# Side-chain swaps in a nanobody against an XRE-family helix-turn-helix domain

A site that places opposite charges beside a small hydrophobic patch and a polar loop poses a mixed chemical problem. A binder has to pair the charges, cover the nonpolar surface and replace the hydrogen bonds that the loop would otherwise make with water. Here the site belongs to the helix-turn-helix domain of an XRE-family DNA-binding transcriptional regulator from Bacillota, and the binder is a 126-residue nanobody.

Target sequence: MANIEKLRRKAKLSQMQLATAMGVTQGTVSQWETGEIKPRANKLIELAKILNCSIDELFATEDVKVG

Starting nanobody: QVQLVESGGGLVQAGDSLRLSCAASGRTDSSPAMGWFRQALGKEREFVAVIFLDDGKTYYTDSVKGRFTISRDNAKNTVYLQMNSLKPEDTAVYYCARARPGTGYSIFSEESYAYWGQGTQVTVSS

This is the structural model for those sequences.
């Protein structure tokens, strides 16, 4: 999902740091960010927790301006 | 406002255990997590452990994995840090902190935390 990379970078985490925190490989994080695979629901919850963001932010379309 | 009070610090020998407590008092805001940070003399404060208040999931910095355990008592609004197999490099002032939701910083970053305790000293001699 494209928003995962934006949110990860905003949180100042490398792919490896996020992968380590989530118990997955760096390759899995890369595949999530490219959209090659999608995180399951429990991983989406974990992403929102680690990135300290809402689940809605994970689903927001790229380039949506918040008003 | 929320006030956090740490206790349980002290001077111990390498290999010993300590249990730190963090009691919250005052009005409690909604918060996703509580955590522990530590600051050794001359160093920047670093993340140690966090527990999420909704489901009890925990995360640890690598240097304490397998030795430290964060836990909570939801009924008493208290968080604990059980520190086993202490090493001299664990010597630091330990702070508990309560996260603010939606910061956009990593939950491992101190910028995600709005409320901080005064700190409790842990000293581990060899």
């Amino acid at each position: 999902m494209a928003n995962i990379e934006k949110l990860r970078r905003k949180a100042k985490l490398s792919q490896m740091q996020l992968a380590t925190a989530m118990g997955v490989t760096q390759g899995t994080v890369s595949q999530w960010e490219t959209g090659e695979i999608k995180p399951r629901a429990n991983k989406l919850i974990e992403l929102a927790k680690i990135l300290n963001c809402s689940i809605d932010e994970l689903f927001a379309t790229e380039d949506v301006k918040v008003g | 406002q929320v006030q956090l009070v740490e206790s349980g610090g002290g001077l111990v020998q390498a290999g010993d255990s300590l249990r730190l407590s963090c009691a919250a008092s005052g009005r409690t805001d909604s918060s996703p997590a509580m955590g522990w940070f530590r600051q050794a003399l001359g160093k920047e404060r670093e993340f140690v452990a966090v527990i999420f208040l909704d489901d009890g999931k925990t995360y640890y910095t690598d240097s304490v994995k397998g030795r430290f355990t964060i836990s909570r008592d939801n009924a008493k609004n208290t968080v604990y840090l059980q520190m086993n197999s202490l090493k001299p490099e664990d010597t630091a002032v330990y702070y508990c902190a309560r996260a603010r939701p939606g910061t956009g910083y990593s939950i491992f970053s101190e910028e995600s935390y709005a409320y901080w305790g005064q700190g409790t000293q842990v000293t581990v001699s060899s």

All structures and binding effects are computed predictions rather than measurements. Numbering is sequential along each chain and follows no antibody scheme.

In the starting model, the nanobody's CDR2 meets target E46 and K49, while CDR3 covers target A11, L13, A21 and I50 and surrounds target N52 with hydrogen bonds. Every swap is made in the nanobody, and each variant is compared with its parent, the best design so far.

## F52→Y/D55→V

F52→Y/D55→V is predicted to make the nanobody a far looser binder than the parent. In the parent, F52 rests against target K49 and D55 forms a salt bridge with the same lysine. Valine removes a negative charge and tyrosine adds a hydroxyl at a packing contact. Either could be costly, but the variant cannot be placed reliably on the target.

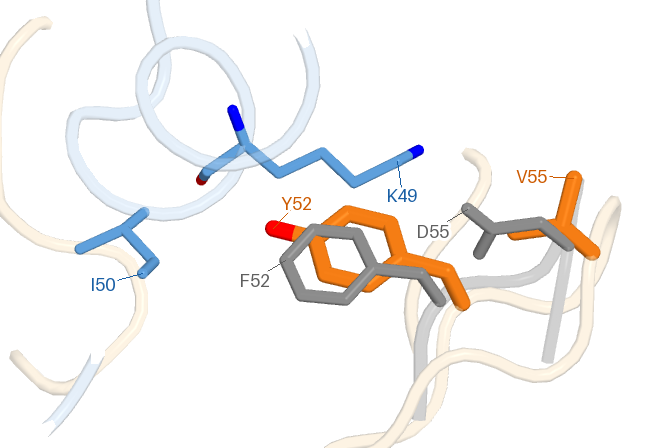
F52→Y/D55→V beside target K49 and I50, with old side chains in gray, new ones in orange and target residues in blue. These views use one predicted model apiece and draw its polar contacts as dashes; the text follows the consensus of the predictions, so the two can differ.

## D55→N/T103→V

The D55→N/T103→V variant is predicted to bind less avidly than the parent. The D55 salt bridge to target K49 and the T103 hydrogen bond to target N52 both fade to glancing contacts. Each swap roughly preserves shape while removing a charge or hydroxyl, which suggests that polar chemistry matters in at least one of these positions.

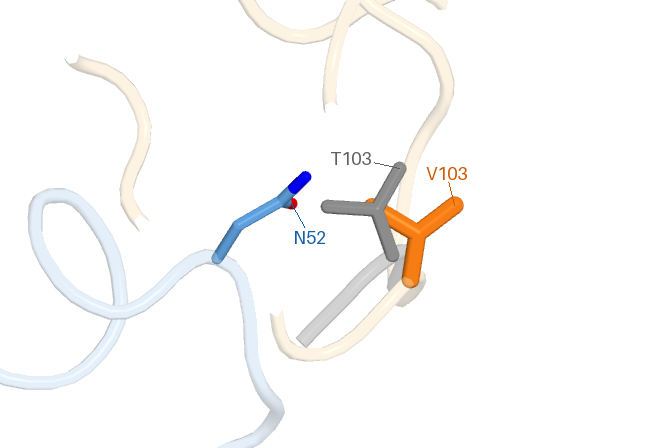
T103→V beside target N52.

## G56→D/S106→P

The predicted affinity of G56→D/S106→P comes out behind the parent's. Position 56 makes no lasting target contact in either form, and P106 lies against target A11 and L13 as serine does. Elsewhere, nanobody Y59 loses its hydrogen bond to target E46, possibly because replacing glycine or introducing proline shifts a loop.

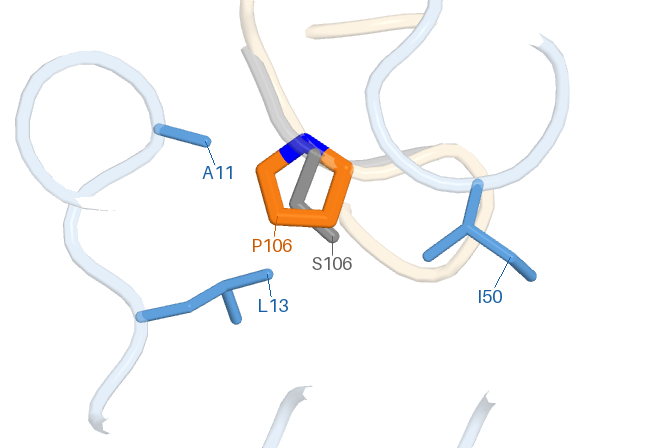
S106→P with target A11, L13 and I50.

## Y59→E/S112→Y

Y59→E/S112→Y is expected to loosen binding greatly relative to the parent. Y59 covers target A21, E46 and I50 and hydrogen-bonds to that glutamate, while S112 hydrogen-bonds to target N52. The variant yields no dependable complex. Plausibly, E59 repels target E46, or tyrosine is too large for the space that serine occupies.

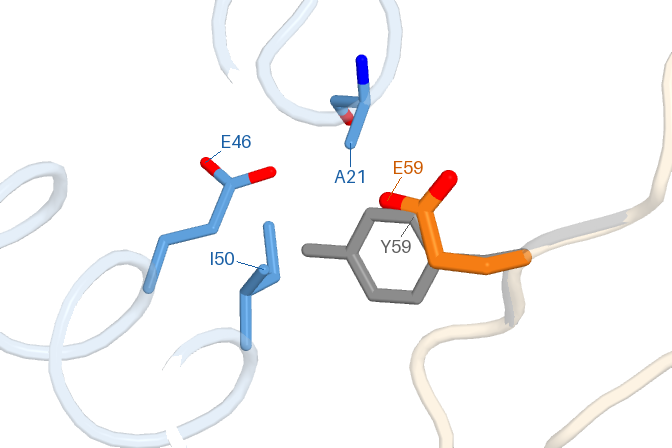
Y59→E, laid onto the parent's pose, with target A21, E46 and I50.

## Y105→V/S112→K

The Y105→V/S112→K variant is predicted to bind far less avidly than the parent. Y105 only grazes target A11, I50, L51 and N52, whereas S112 hydrogen-bonds to that asparagine. The new contacts are uncertain. Lysine may be too long to reproduce serine's bond, and valine may give CDR3 less internal support than an aromatic ring.

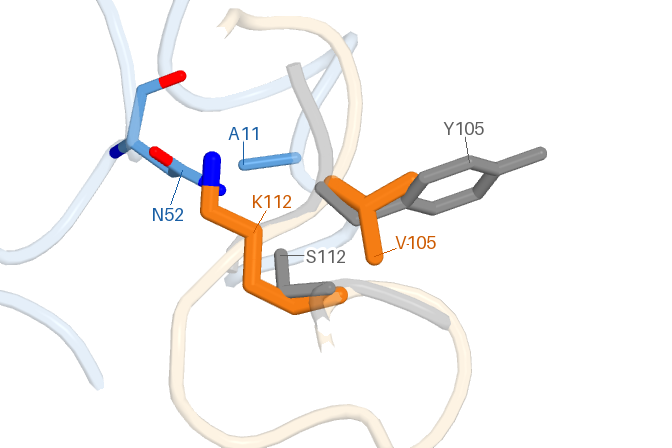
Y105→V/S112→K, laid onto the parent's pose, with target A11 and N52.

## F52→W/S112→T

Set against the parent, the predicted affinity of F52→W/S112→T comes out far behind. Both swaps keep their chemical class but add bulk, one where F52 meets target K49 and the other where S112 bonds to target N52. No convincing binding geometry emerges, suggesting that at least one position has little spare room.

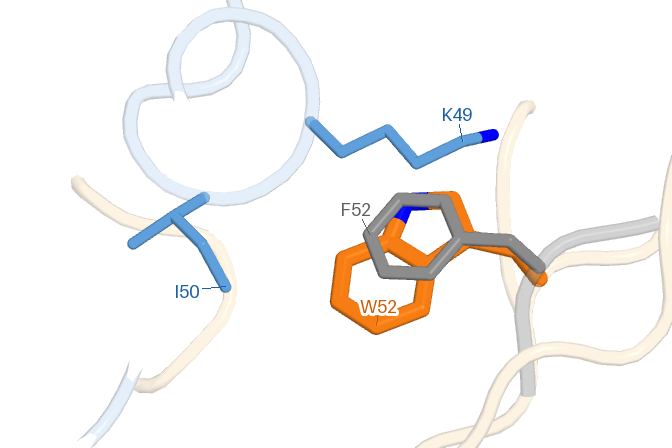
F52→W with target K49 and I50.

## A33→G/G102→N

A33→G/G102→N is predicted to make the nanobody neither tighter nor looser than the parent. Position 33, in CDR1, has no persistent target contact before or after. N102 keeps glycine's backbone hydrogen bond to target N52 and adds a bond to the backbone of target S54. That gain may only repay the cost of stripping water from the amide. The swaps are not carried forward.

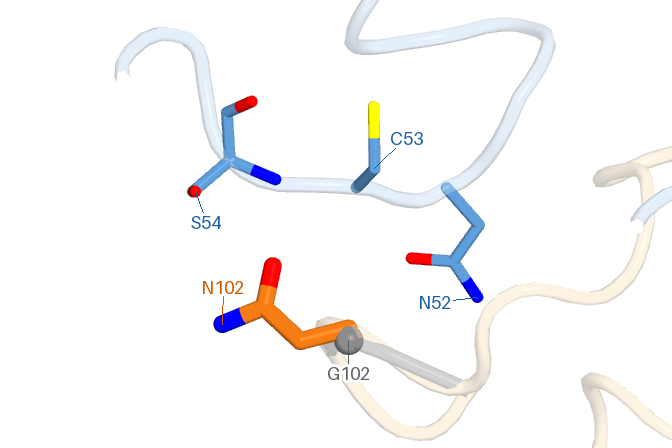
G102→N with target N52, C53 and S54.

## F52→I/G102→N

The F52→I/G102→N variant is expected to bind less avidly than the parent. Nanobody I52 still lies against target K49, and N102 retains the backbone bond to target N52, this time without bonding to target S54. Since G102→N appears tolerated alongside A33→G, isoleucine is the likelier liability, perhaps fitting the lysine less well than a flat ring does. Neither swap is tested alone.

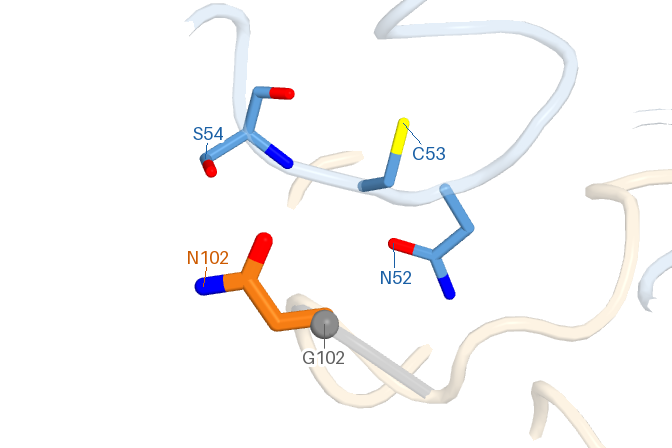
G102→N beside target N52, C53 and S54.

## Y59→L/R100→D

The computed affinity of Y59→L/R100→D falls far behind the parent's. Leucine cannot supply the Y59 hydrogen bond to target E46 and offers less surface to target A21 and I50. R100 bonds to target N52 through its backbone, so charge reversal there may act indirectly, through loop shape or electrostatics. The modelled complex is too uncertain to distinguish these explanations.

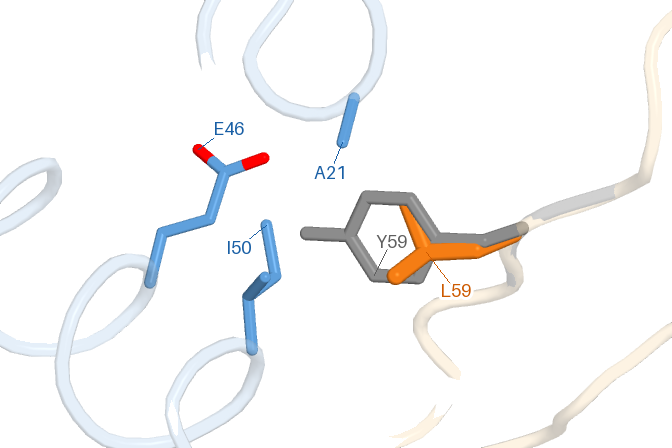
Y59→L, laid onto the parent's pose, with target A21, E46 and I50.

## L53→F/K57→R

L53→F/K57→R is predicted to make the nanobody a tighter binder than the parent. R57 keeps lysine's salt bridge to target E46, adds a hydrogen bond to target N42 and lies against target K49. Arginine's broad guanidinium group seems suited to spanning neighbouring turns of this helix. Position 53 has no lasting target contact, although an indirect contribution from phenylalanine remains possible. Both swaps are carried forward in the new parent.

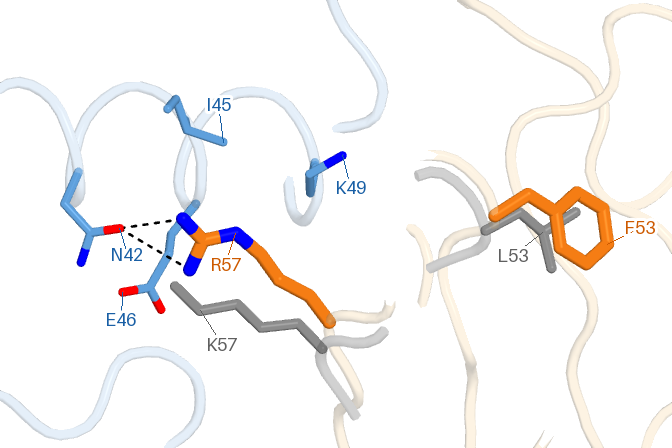
L53→F/K57→R with target N42, I45, E46 and K49.

## D55→W/G102→L

The D55→W/G102→L variant is expected to bind about as well as the parent. It sits differently, however: position 55 trades its salt bridge with target K49 for contact with target Q17 and T20, and position 102 leaves target N52 for target V24 and T25. New packing may offset the lost polar bonds, so the result says little about tolerance in the original orientation. The parent is retained.

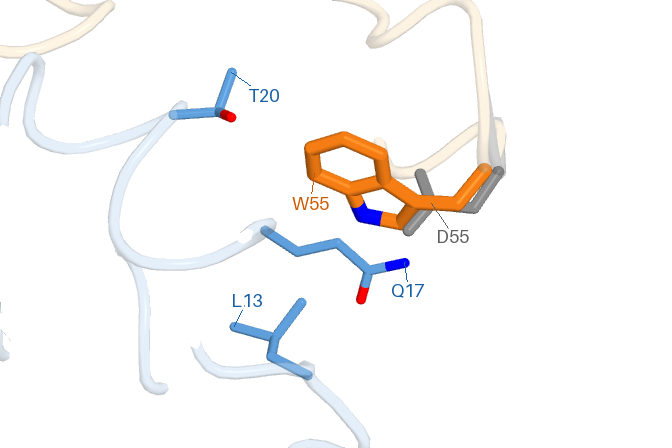
D55→W, with the parent laid onto the new pose, beside target L13, Q17 and T20.

## R57→P/R100→K

The predicted affinity of R57→P/R100→K comes out behind the parent's. The nanobody changes orientation, with P57 meeting target L13 in place of arginine's contacts with target N42, E46 and K49. Position 100 gives up its backbone bond to target N52 and merely brushes target T20. Proline's lack of charge and restricted backbone may disfavor the original arrangement.

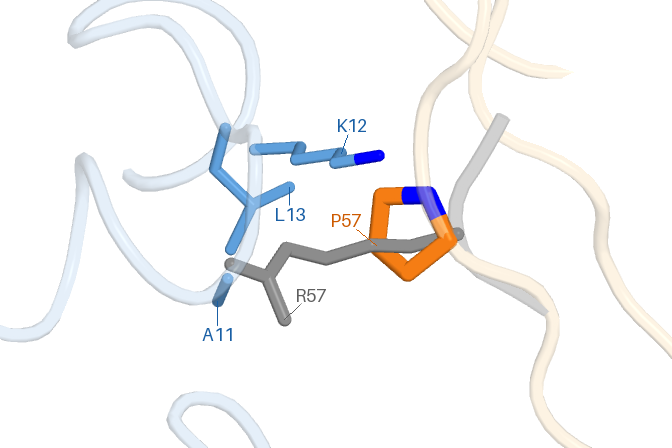
R57→P, with the parent laid onto the new pose, beside target A11, K12 and L13.

## R57→K/T103→S

R57→K/T103→S is expected to make the nanobody a far looser binder than the parent. Lysine keeps the salt bridge to target E46 but loses the contacts with target N42 and K49. S103 still hydrogen-bonds to target N52, yet lacks the additional backbone-to-backbone bond that T103 makes in this parent. These conservative swaps thin both the CDR2 and CDR3 contacts, which may explain the size of the loss.

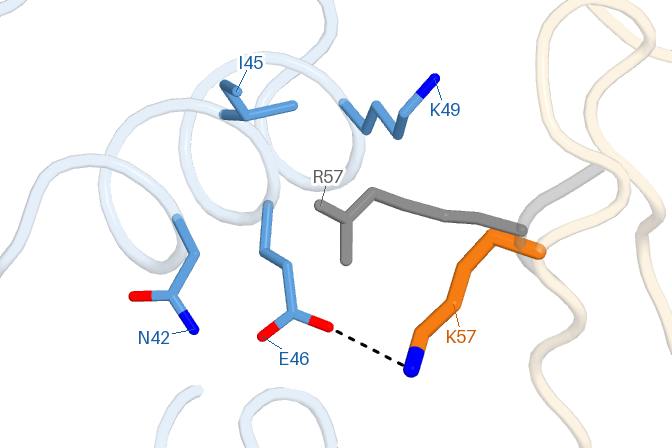
R57→K with target N42, I45, E46 and K49.

## G102→P/Y105→W

The G102→P/Y105→W variant is predicted to bind much less avidly than the parent. The G102 backbone bonds to target N52, and Y105 skims the surface around that residue. Proline could distort this stretch of CDR3, and tryptophan could crowd it, but the variant gives no trustworthy structure in which to check either idea.

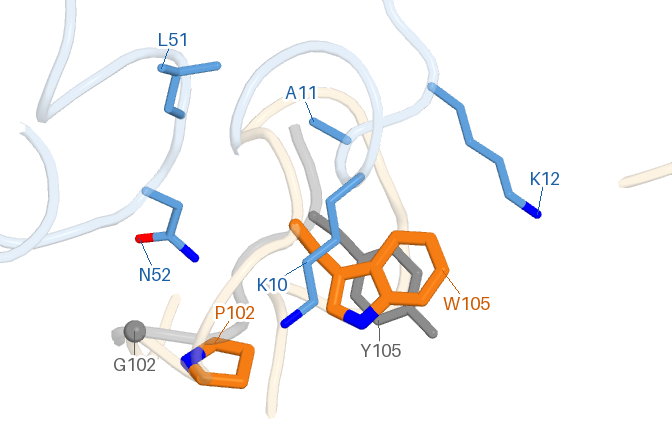
G102→P/Y105→W with target K10, A11, K12, L51 and N52.

## D54→R/Y105→I

Against the parent, the modelled affinity of D54→R/Y105→I comes out far behind. D54 forms a salt bridge with target K49, so arginine would be expected to turn attraction into repulsion. Isoleucine removes the Y105 ring, which may shape the loop despite its light target contact. Where the variant sits is unresolved.

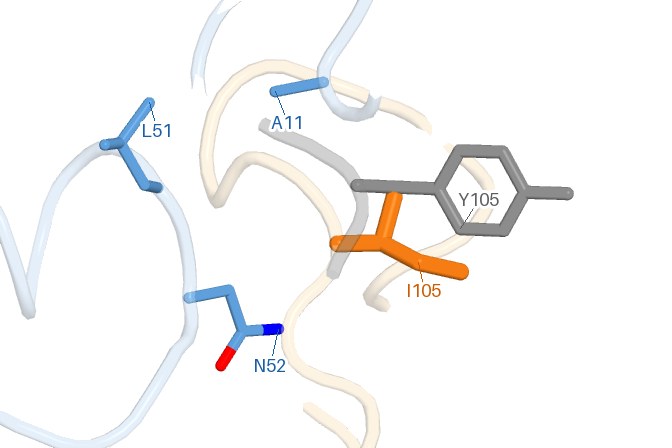
Y105→I, laid onto the parent's pose, with target A11, L51 and N52.

## D54→E/S106→I

D54→E/S106→I is predicted to leave binding far looser than in the parent. Glutamate keeps the charge with which D54 pairs with target K49, but holds it farther from the backbone. Isoleucine adds branched bulk where S106 nestles against target L13. Poor fit at either position is a reasonable inference, although no reliable complex is available to show it.

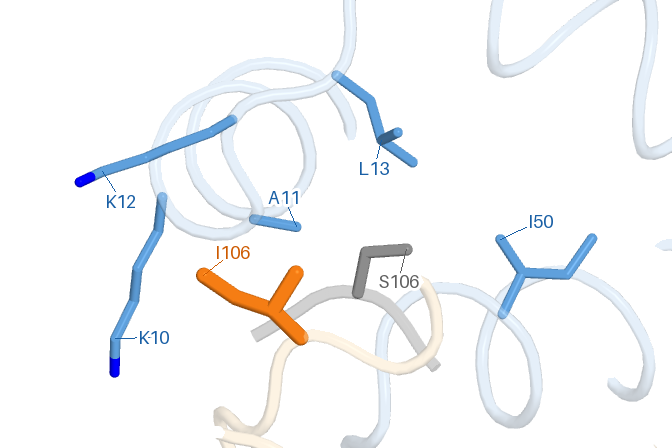
S106→I, laid onto the parent's pose, with target K10, A11, K12, L13 and I50.

## R57→S/P101→Y

The R57→S/P101→Y variant is expected to bind far less avidly than the parent. Serine is uncharged and probably too short to replace arginine across target N42, E46 and K49. P101 makes only marginal contact with target N52, but its rigidity may help align the neighbouring backbone bonds. The variant's own contacts cannot be assigned with confidence.

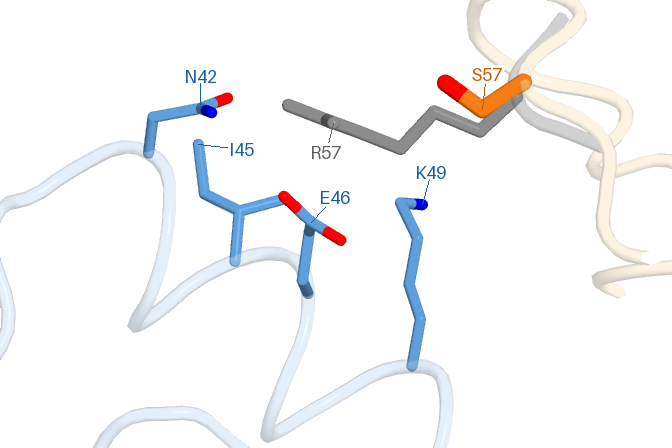
R57→S, laid onto the parent's pose, with target N42, I45, E46 and K49.

## G102→Y/A114→G

The predicted affinity of G102→Y/A114→G comes out ahead of the parent's. Y102 preserves the backbone bond to target N52 and adds packing against target C53 and S54, plausibly covering loop surface that glycine leaves bare. Position 114 makes no sustained target contact in either form, but the gain cannot be assigned to tyrosine alone. Both swaps are carried forward in the new parent.

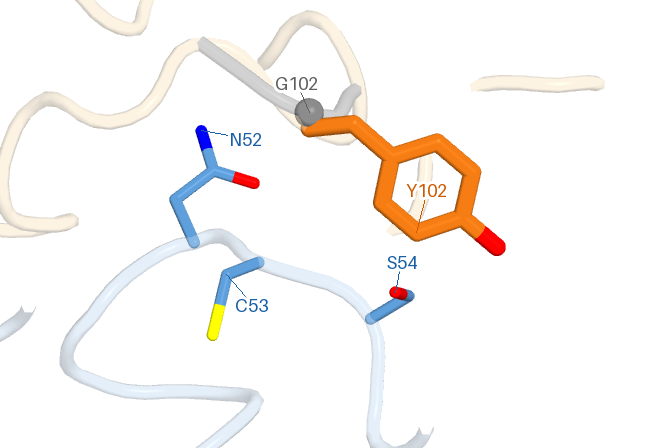
G102→Y with target N52, C53 and S54.

## R57→S/G104→I

R57→S/G104→I is predicted to make the nanobody a much looser binder than the parent. In this parent, R57 pairs with target E46 and rests against target K49, and G104 bonds backbone to backbone with target N52. Serine cannot form the salt bridge, and isoleucine may obstruct the close approach that glycine allows. The model finds no credible placement for the variant.

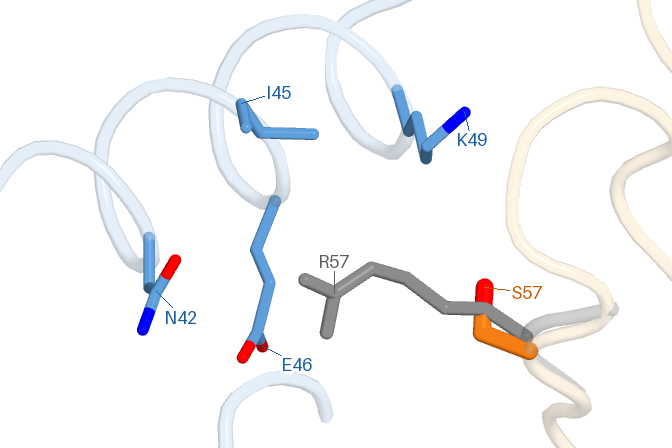
R57→S, laid onto the parent's pose, beside target N42, I45, E46 and K49.

## The final design and what the target favors

The best design carries L53→F/K57→R/G102→Y/A114→G. It is predicted to bind far better than the starting nanobody, and its interface is modelled with moderate confidence.

Final nanobody: QVQLVESGGGLVQAGDSLRLSCAASGRTDSSPAMGWFRQALGKEREFVAVIFFDDGRTYYTDSVKGRFTISRDNAKNTVYLQMNSLKPEDTAVYYCARARPYTGYSIFSEESYGYWGQGTQVTVSS

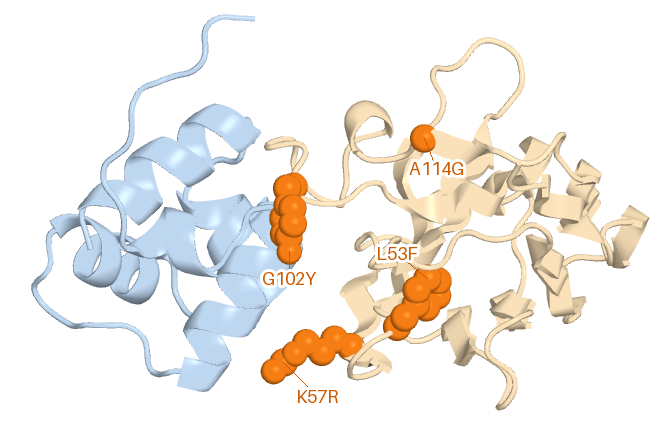
The whole final complex, with the target in pale blue, the nanobody in pale orange and the side chains that differ from the start as orange spheres.

Along the target's charged helix, the predictions favor complementary charges supported by packing. Nanobody D54 and D55 pair with target K49, F52 lies against it, and arginine at 57 reaches both that lysine and target E46. The nonpolar patch takes aromatic and aliphatic side chains, with nanobody Y59, I107 and F108 covering target I50, although the latter two are never varied. The small S106 fits beside target L13.

At target N52, the predictions favor preserving the CDR3 hydrogen-bond network, made by the backbone at positions 100, 102, 103 and 104 and by the small hydroxyl-bearing residues T103 and S112. Nanobody position 102 has room for an aromatic ring that extends the interface over target C53 and S54.

The predictions disfavor removing or reversing the CDR2 charges in this binding orientation, enlarging nanobody positions 104, 106 or 112, introducing proline at contact positions, and replacing F52, Y59 or the lightly engaged Y105. Because swaps come in pairs, each of these cautions is an inference. Even chemically conservative pairs can bring large predicted losses, suggesting that this site selects for side-chain length and shape as well as charge.